# Tuning a nanobody against an IS200/IS605 transposase

The target is an IS200/IS605 family transposase from Chloroflexota, possibly just one domain of the protein.

Target sequence: MPFWRNYYHIVWATKNREPFITPTIEPRLFAYIVRKSAELGAYVYAIDGWTEHTHAVAAIPPHVAVSHWVKTIKGASSHDLNQQGLPSHFAWQRGYGVLTLGQR

Starting nanobody: EVQLQASGGGFVQPGGSLRLSCAASGATFSNSLIGWFRQAPGKEREFVSAINTGKKEIHYYADSVKGRFTISRDNSKNTVYLQMNSLRAEDTATYYCAWKQRSSSGIIYRYWGQGTQVTVSS

Folding the sequences together gives this model.
Amino acid sequence: MPFWRNYYHIVWATKNREPFITPTIEPRLFAYIVRKSAELGAYVYAIDGWTEHTHAVAAIPPHVAVSHWVKTIKGASSHDLNQQGLPSHFAWQRGYGVLTLGQR
Amino acid sequence: EVQLQASGGGFVQPGGSLRLSCAASGATFSNSLIGWFRQAPGKEREFVSAINTGKKEIHYYADSVKGRFTISRDNSKNTVYLQMNSLRAEDTATYYCAWKQRSSSGIIYRYWGQGTQVTVSS
């Protein structure tokens, strides 16, 4: 069976690992990431994290680079939180970790 | 195996106070975010308060409860408390204890207790 989707475990952190992801904002942040990911044609199987980082298991289609997915998700989510003042200085750290997961 | 027991709900007049308790069995609070969510009929579940039990203890409150509610813990009883003062009709909800724990390997476990009803009658 040919693969036409790739699966990834992606991890990224807040700027300087500041504990910005409070229990107050976490549900909004994760819901936003799931919705924004769907706009790119990706599917988030799992998303979780702590106050200073997020990790997701996602299927990202072959025509979407993982780096583009990450940049889009980080940019859109930080903008959304800052527009809501949650907190007004929310920022992600540059970079991410990725592990490619086999289909089989 | 891991269970959360929430208690302390009841009926109270506006302006009154209640103290909720959340006791854990089957594990101890370490590297944890423990606290409460609440859900009123016809509304989405919303965050109320939590304690981070990591290297620095940090207390979190929803804006709607800041200054009225105080979260605390007693490690000897493996219990987290929510002191709810100056209660209002809009605080009426089922309150759920929630626990998110991070293992040494980075795996995150989530646990929910059964709800306890808080009713603030006008």
């Amino acid at each position: 069976m040919p693969f036409w989707r790739n699966y990834y475990h992606i991890v990224w952190a807040t700027k300087n690992r500041e504990p910005f992801i409070t229990p107050t904002i976490e549900p909004r942040l994760f819901a936003y990431i799931v919705r924004k990911s769907a706009e790119l044609g990706a599917y988030v199987y799992a998303i979780d994290g702590w106050t200073e980082h997020t990790h997701a298991v996602a299927a990202i289609p072959p025509h979407v680079a993982v780096s583009h997915w990450v940049k889009t998700i980080k940019g859109a989510s930080s903008h959304d939180l800052n527009q809501q003042g949650l907190p007004s200085h929310f920022a992600w750290q540059r970079g991410y970790g990725v592990l490619t997961l086999g289909q089989r | 195996e891991v269970q959360l027991q929430a208690s302390g709900g009841g009926f109270v007049q506006p302006g009154g106070s209640l103290r909720l308790s959340c006791a854990a069995s089957g594990a101890t609070f370490s590297n944890s975010l423990i606290g409460w969510f609440r859900q009123a009929p016809g509304k989405e579940r919303e965050f109320v308060s939590a304690i981070n039990t990591g290297k620095k203890e940090i207390h979190y409150y929803a804006d709607s409860v800041k200054g009225r509610f105080t979260i605390s813990r007693d490690n000897s009883k493996n219990t987290v408390y929510l002191q709810m003062n100056s209660l209002r009709a809009e605080d009426t909800a089922t309150y759920y204890c929630a626990w998110k724990q991070r293992s040494s390997s980075g795996i995150i476990y989530r646990y929910w207790g059964q709800g306890t009803q808080v009713t603030v009658s006008s």

The site combines a loop (T22, P23, T24), the helix after it (E26, P27), and strands (D48, G49, W50, H53, H55) joined by a turn (T51, E52). Numbering runs sequentially along each chain, without an antibody scheme. Every structure and binding change here is computed, not measured.

Initially, the binder's framework residues F47 and Y60 and CDR2 residue A50 rest on the target's P23 loop, while L33 in CDR1 meets target W50. From CDR3, K100, R102 and R110 pair with the target's acidic residues, and I108 lies against the strands. Every replacement is in the binder, and each design builds on, and is compared with, the best design so far.

## Design 1: I108Q

Does I108Q outperform the starting nanobody?

Prediction: No, it underperforms. I108 sits against target D48, G49 and H55, but with glutamine the complex cannot be modelled reliably. This patch may prefer a nonpolar partner. The starting design stays.

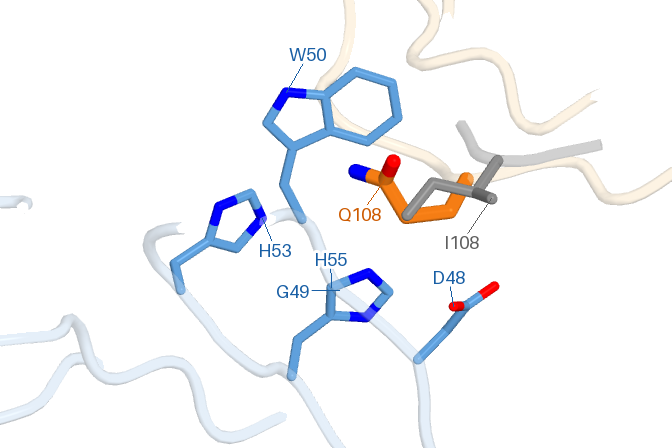
I108Q beside target D48, G49, W50, H53 and H55, with the old side chain gray, the new one orange and target residues blue. These views use one predicted model apiece and draw its polar contacts as dashes; a bond that most other predictions lack is treated as absent in the text.

## Design 2: L33Y, N52I, Q101I, I108Y

Do L33Y, N52I, Q101I and I108Y make a better or a worse binder?

Prediction: A better one. Y33 adds target P23 to its W50 contact. In CDR2, N52 only grazes the target, whereas I52 nestles against P23, W50 and T51. Y108 keeps isoleucine's contacts, reaches W50 and hydrogen-bonds to H53. I101, in CDR3, makes no lasting contact.

Nearby, binder T53 gains a backbone hydrogen bond to target W50, binder I58 meets P19, and R102 trades target W50 and E52 for a hydrogen bond to H53. Broader nonpolar coverage may help, though no single replacement can take the credit. All four carry forward.

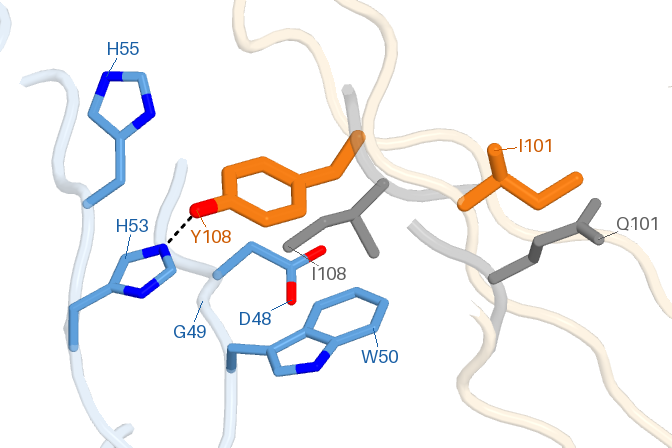
I108Y and Q101I with target D48, G49, W50, H53 and H55.

## Design 3: Y33Q, I58P, Y108Q

Say we introduce Y33Q, I58P and Y108Q. Gain, loss or no real change?

Prediction: Gain. Q33 keeps target W50 but leaves P23, and P58 in CDR2 lets go of P19. Q108 gives up D48 but lies against G49 and W50, hydrogen-bonding to H53, H55 and the G49 backbone.

Binder R102 recovers target W50 and E52, and binder A50 regains P23. Meanwhile, binder I52 keeps only P23, and T53 loses its hydrogen bond. With so much shifting, the source of the gain is unclear. This becomes the best design so far.

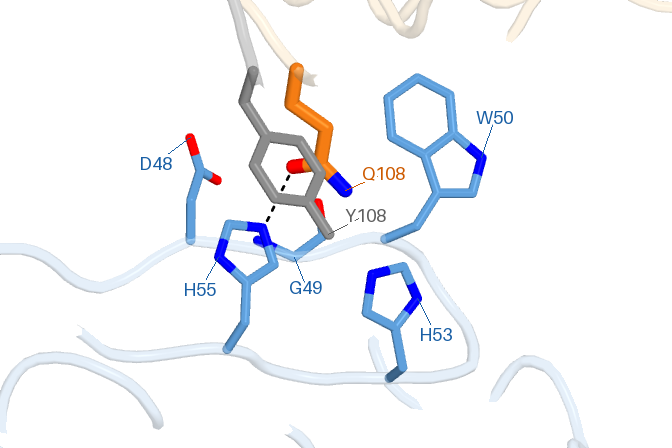
Y108Q with target D48, G49, W50, H53 and H55.

## Design 4: N31R, S32I, R102L

Are N31R, S32I and R102L worth making?

Prediction: Probably not, as binding falls. In CDR1, N31 only brushes target W50, while R31 leans on it and forms a salt bridge with E52. Position 32 stays peripheral. L102 keeps W50 but loses arginine's bridge to target E52. The charge pair effectively moves between loops, so the contacts don't explain the loss. Design 3 stays.

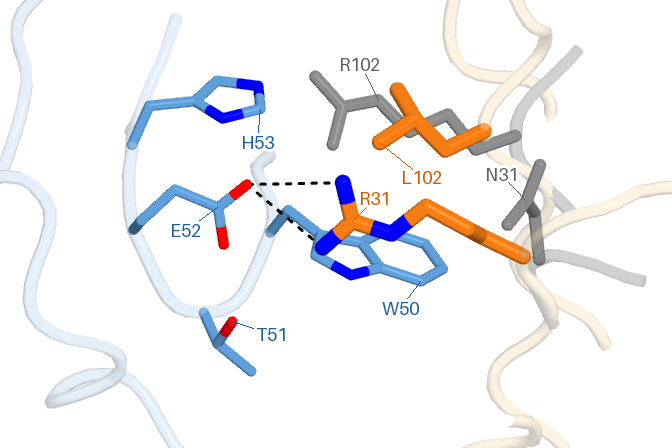
R102L and N31R with target W50, T51, E52 and H53.

## Design 5: S32N, Q33H, R102T, R110K

Does combining S32N, Q33H, R102T and R110K beat the best design so far?

Prediction: No, it falls far short, with no dependable binding arrangement. Previously, Q33 and R102 touch target W50, R102 pairs with target E52, and R110 pairs with E26 and D48. Disturbing these together may be too much, but no culprit can be singled out.

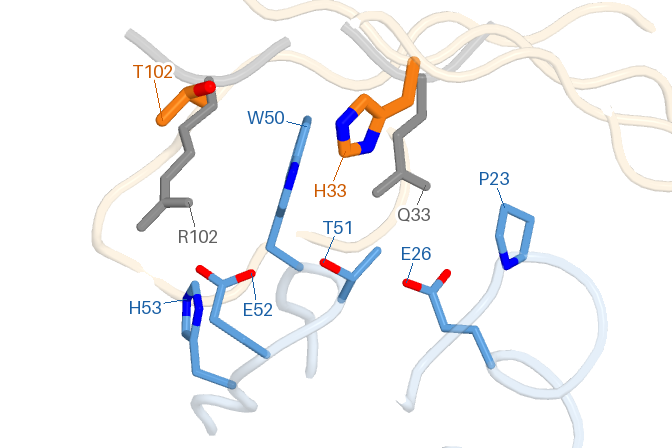
R102T and Q33H overlaid on the earlier design's pose, with target P23, E26, W50, T51, E52 and H53.

## Design 6: I52E

Does I52E turn this into a better or a worse binder?

Prediction: A much worse one. The glutamate hydrogen-bonds to target W50 but abandons isoleucine's contact with P23. Proline's ring offers a nonpolar surface, which probably suits a hydrocarbon side chain better than a charged one.

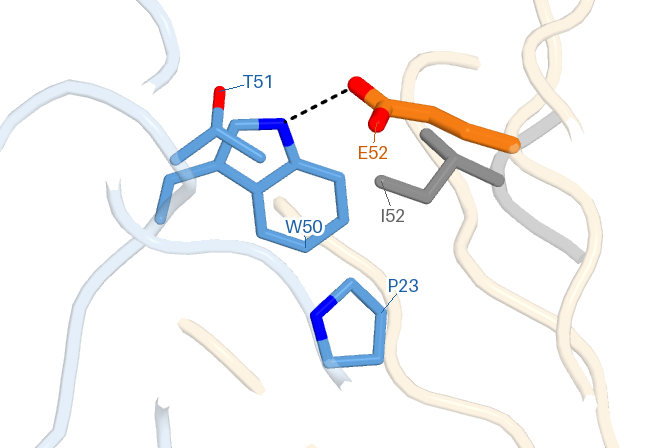
I52E with target P23, W50 and T51.

## Design 7: Q108I

Suppose we make Q108I. Does binding rise, fall or hold?

Prediction: It rises. Isoleucine keeps the contacts with target G49 and W50 while shedding glutamine's hydrogen bonds to G49, H53 and H55. Those bonds may barely repay the cost of pulling a polar group out of water. As in design 1, isoleucine beats glutamine, suggesting that design 3 gains despite Q108. This is now the best design so far.

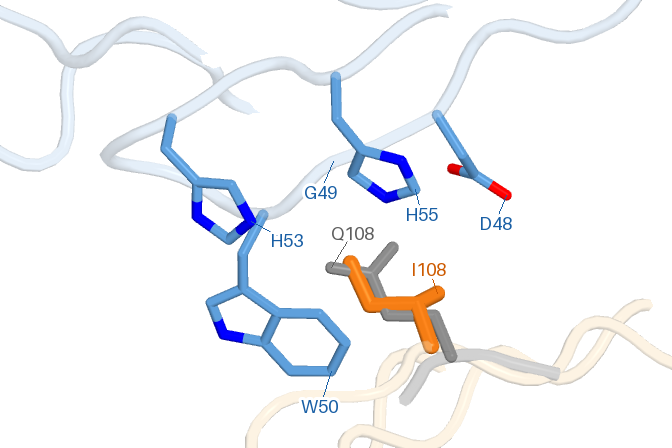
Q108I with target D48, G49, W50, H53 and H55.

## Design 8: Q33L

Is Q33L worth a try?

Prediction: Probably not, because binding drops sharply. Q33 rests on target W50, and leucine touches both W50 and P23. The contacts don't account for the drop, a reminder that touching more of the target need not help.

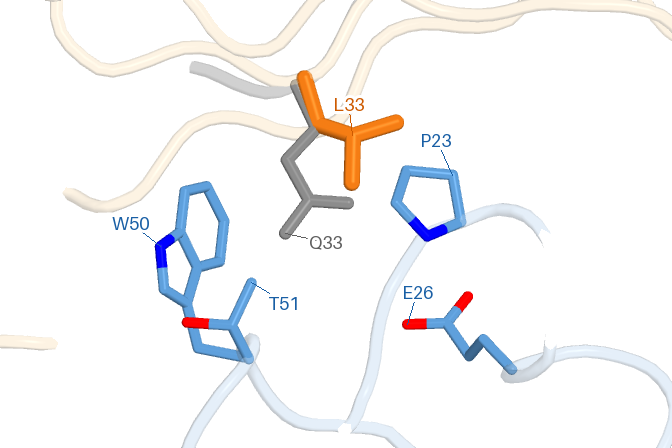
Q33L with target P23, E26, W50 and T51.

## Design 9: I52A

Does I52A outperform the best design so far?

Prediction: No, it does far worse. Isoleucine reaches target P23, while alanine holds no stable contact. Since alanine adds no charge, this suggests that the position needs nonpolar bulk, which also fits design 6.

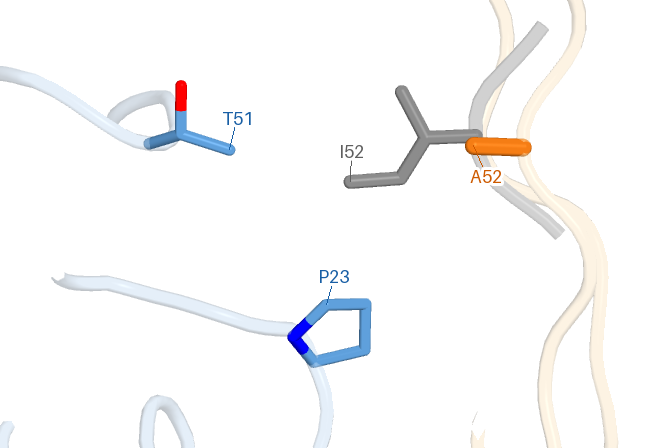
I52A with target P23 and T51.

## Design 10: I52S, I101Q, R102K

Better or worse with I52S, I101Q and R102K?

Prediction: Much worse. Lysine preserves arginine's contact with target W50 and salt bridge to E52, and position 101 skims W50 either way. Serine loses P23, although binder Q33 now touches it. Given design 9, losing I52 is the likeliest cause.

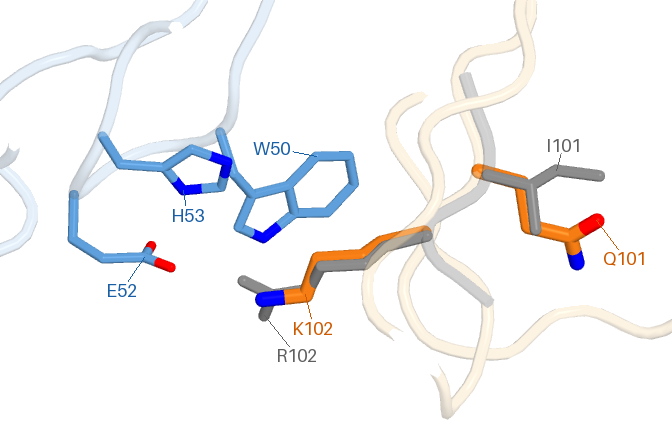
R102K and I101Q with target W50, E52 and H53.

## Design 11: S32A, K100Y, I101V, I108Y

Say we build in S32A, K100Y, I101V and I108Y. Gain, loss or neither?

Prediction: A large loss, and the complex is too uncertain to read. S32 and I101 are marginal contacts, and I108 covers target G49 and W50. K100 does more: it pairs with E26 and D48, hydrogen-bonds to the G49 backbone and lies against W50. Tyrosine cannot supply that charge or geometry, making K100Y a plausible suspect.

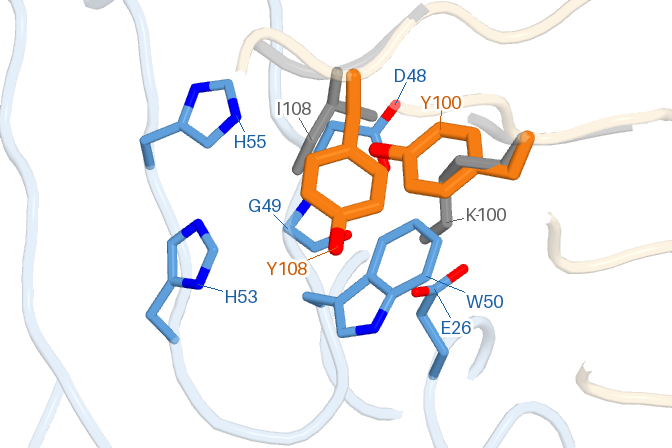
K100Y and I108Y overlaid on the earlier design's pose, with target E26, D48, G49, W50, H53 and H55.

## Design 12: Q33I, K100F, I101A, R102F

Would Q33I, K100F, I101A and R102F pay off?

Prediction: Probably not, as binding falls steeply and no trustworthy pose emerges. All four original residues touch target W50, I101 only faintly. Nonpolar replacements might suit a tryptophan, but these remove the charges facing target E26, D48 and E52, which may contribute to the fall.

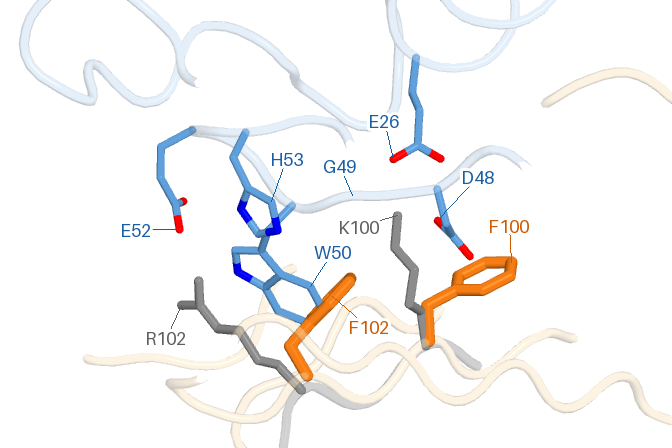
R102F and K100F overlaid on the earlier design's pose, with target E26, D48, G49, W50, E52 and H53.

## Design 13: N31R, S32I, K100R, I108V

Does the design with N31R, S32I, K100R and I108V come out ahead?

Prediction: No, far behind, with no reliable placement on the target. Valine shortens the side chain covering target G49 and W50. Arginine keeps K100's charge, but its broad tip may fit poorly among E26, D48 and G49. The CDR1 replacements, shared with design 4, could also be responsible.

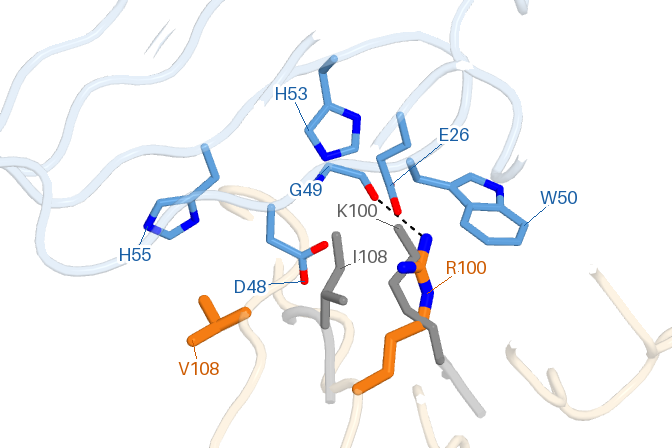
K100R and I108V with target E26, D48, G49, W50, H53 and H55.

## Design 14: R102L

Does R102L alone make a better or a worse binder?

Prediction: Neither, it stays comparable. Leucine keeps target W50 and gives up the salt bridge to E52, while binder I108 shifts from W50 to D48. That bridge appears dispensable, which casts suspicion on the CDR1 replacements in design 4. Design 7 stays, with R102.

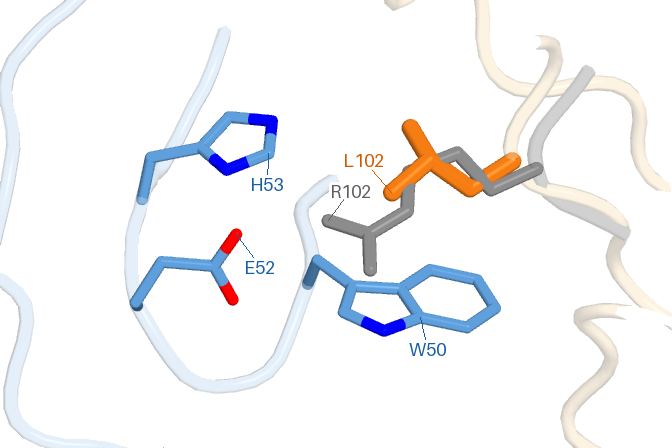
R102L with target W50, E52 and H53.

## Design 15: R110E

Suppose we introduce R110E. Gain, loss or no real change?

Prediction: Loss. Arginine pairs with target E26 and D48, whereas glutamate puts a negative charge beside D48. Lost attraction and new repulsion probably outweigh the contact binder I108 gains with D48.

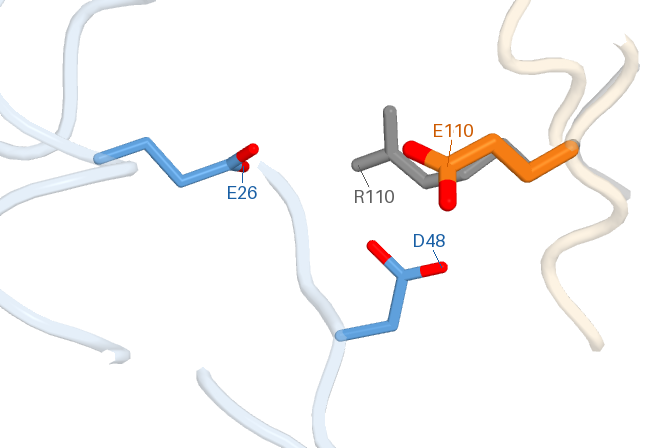
R110E with target E26 and D48.

## Design 16: Q33I, K100F, R102F

Are Q33I, K100F and R102F worth making?

Prediction: Probably not, since binding drops heavily and the pose is again unresolved. This is design 12 with I101 retained, so that loss doesn't require I101A. Target E52 can apparently go unpaired, leaving likelier causes in the loss of K100's hold on E26 and D48, or the change to Q33 beside W50.

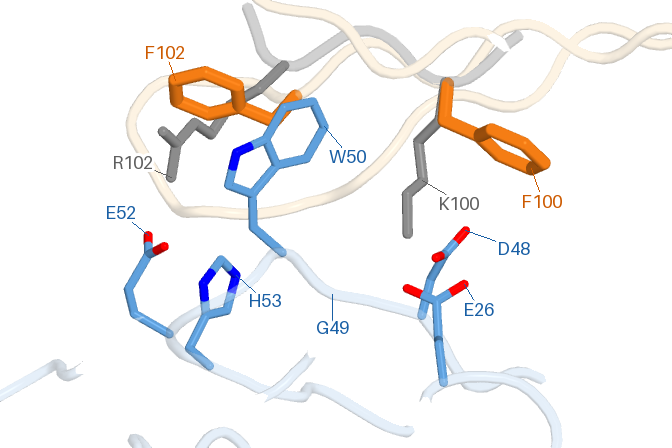
R102F and K100F overlaid on the earlier design's pose, with target E26, D48, G49, W50, E52 and H53.

## Design 17: Q33L, I52N, P58Q, I101Q

Do Q33L, I52N, P58Q and I101Q improve on the best design so far?

Prediction: No, the result is far worse. L33 adds target P23 to its W50 contact, but N52 loses P23. Position 58 stays off the target, and 101 still only grazes W50. The drop fits designs 6, 8 and 9, where replacing Q33 or I52 alone is predicted to be costly.

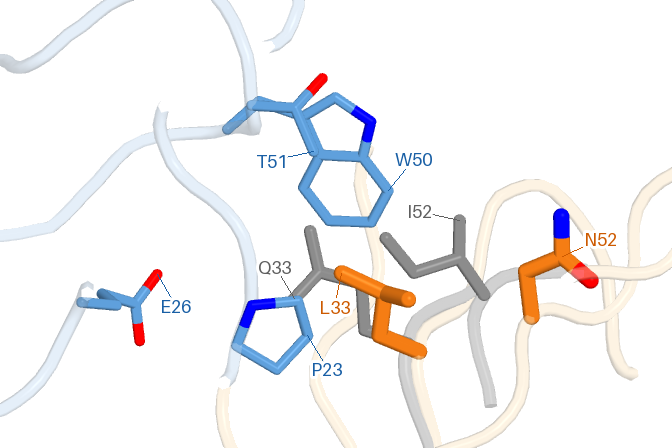
Q33L and I52N with target P23, E26, W50 and T51.

## What this target wants

Design 7 is the best overall. It differs from the start by L33Q, N52I, I58P and Q101I, and is predicted to bind far better, with moderate confidence in the modelled interface.

Final sequence: EVQLQASGGGFVQPGGSLRLSCAASGATFSNSQIGWFRQAPGKEREFVSAIITGKKEPHYYADSVKGRFTISRDNSKNTVYLQMNSLRAEDTATYYCAWKIRSSSGIIYRYWGQGTQVTVSS

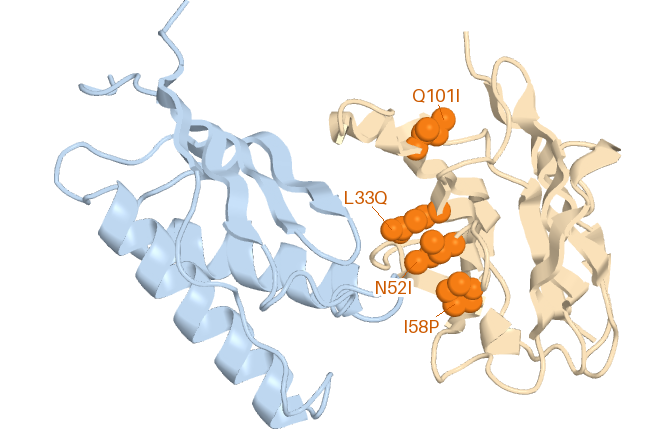
The final complex, with the target pale blue, the binder pale orange and side chains that differ from the start as orange spheres.

The predictions favor nonpolar cover for the target's P23 loop, supplied by binder I52 alongside the untested F47, A50 and Y60. Against target G49 and W50, they favor isoleucine over glutamine at binder position 108. Beside W50, they prefer glutamine to leucine at 33, for reasons the contacts don't reveal.

They also favor positive charge facing target E26 and D48, from binder K100 and R110, although K100 is only ever replaced in combination. Position 102 is more forgiving, with arginine or leucine able to rest on W50. The separate contributions of P58 and I101 remain unknown.

The changes to avoid, according to the predictions, are a small or polar residue at binder position 52, a negative charge at 110, and combinations that replace K100.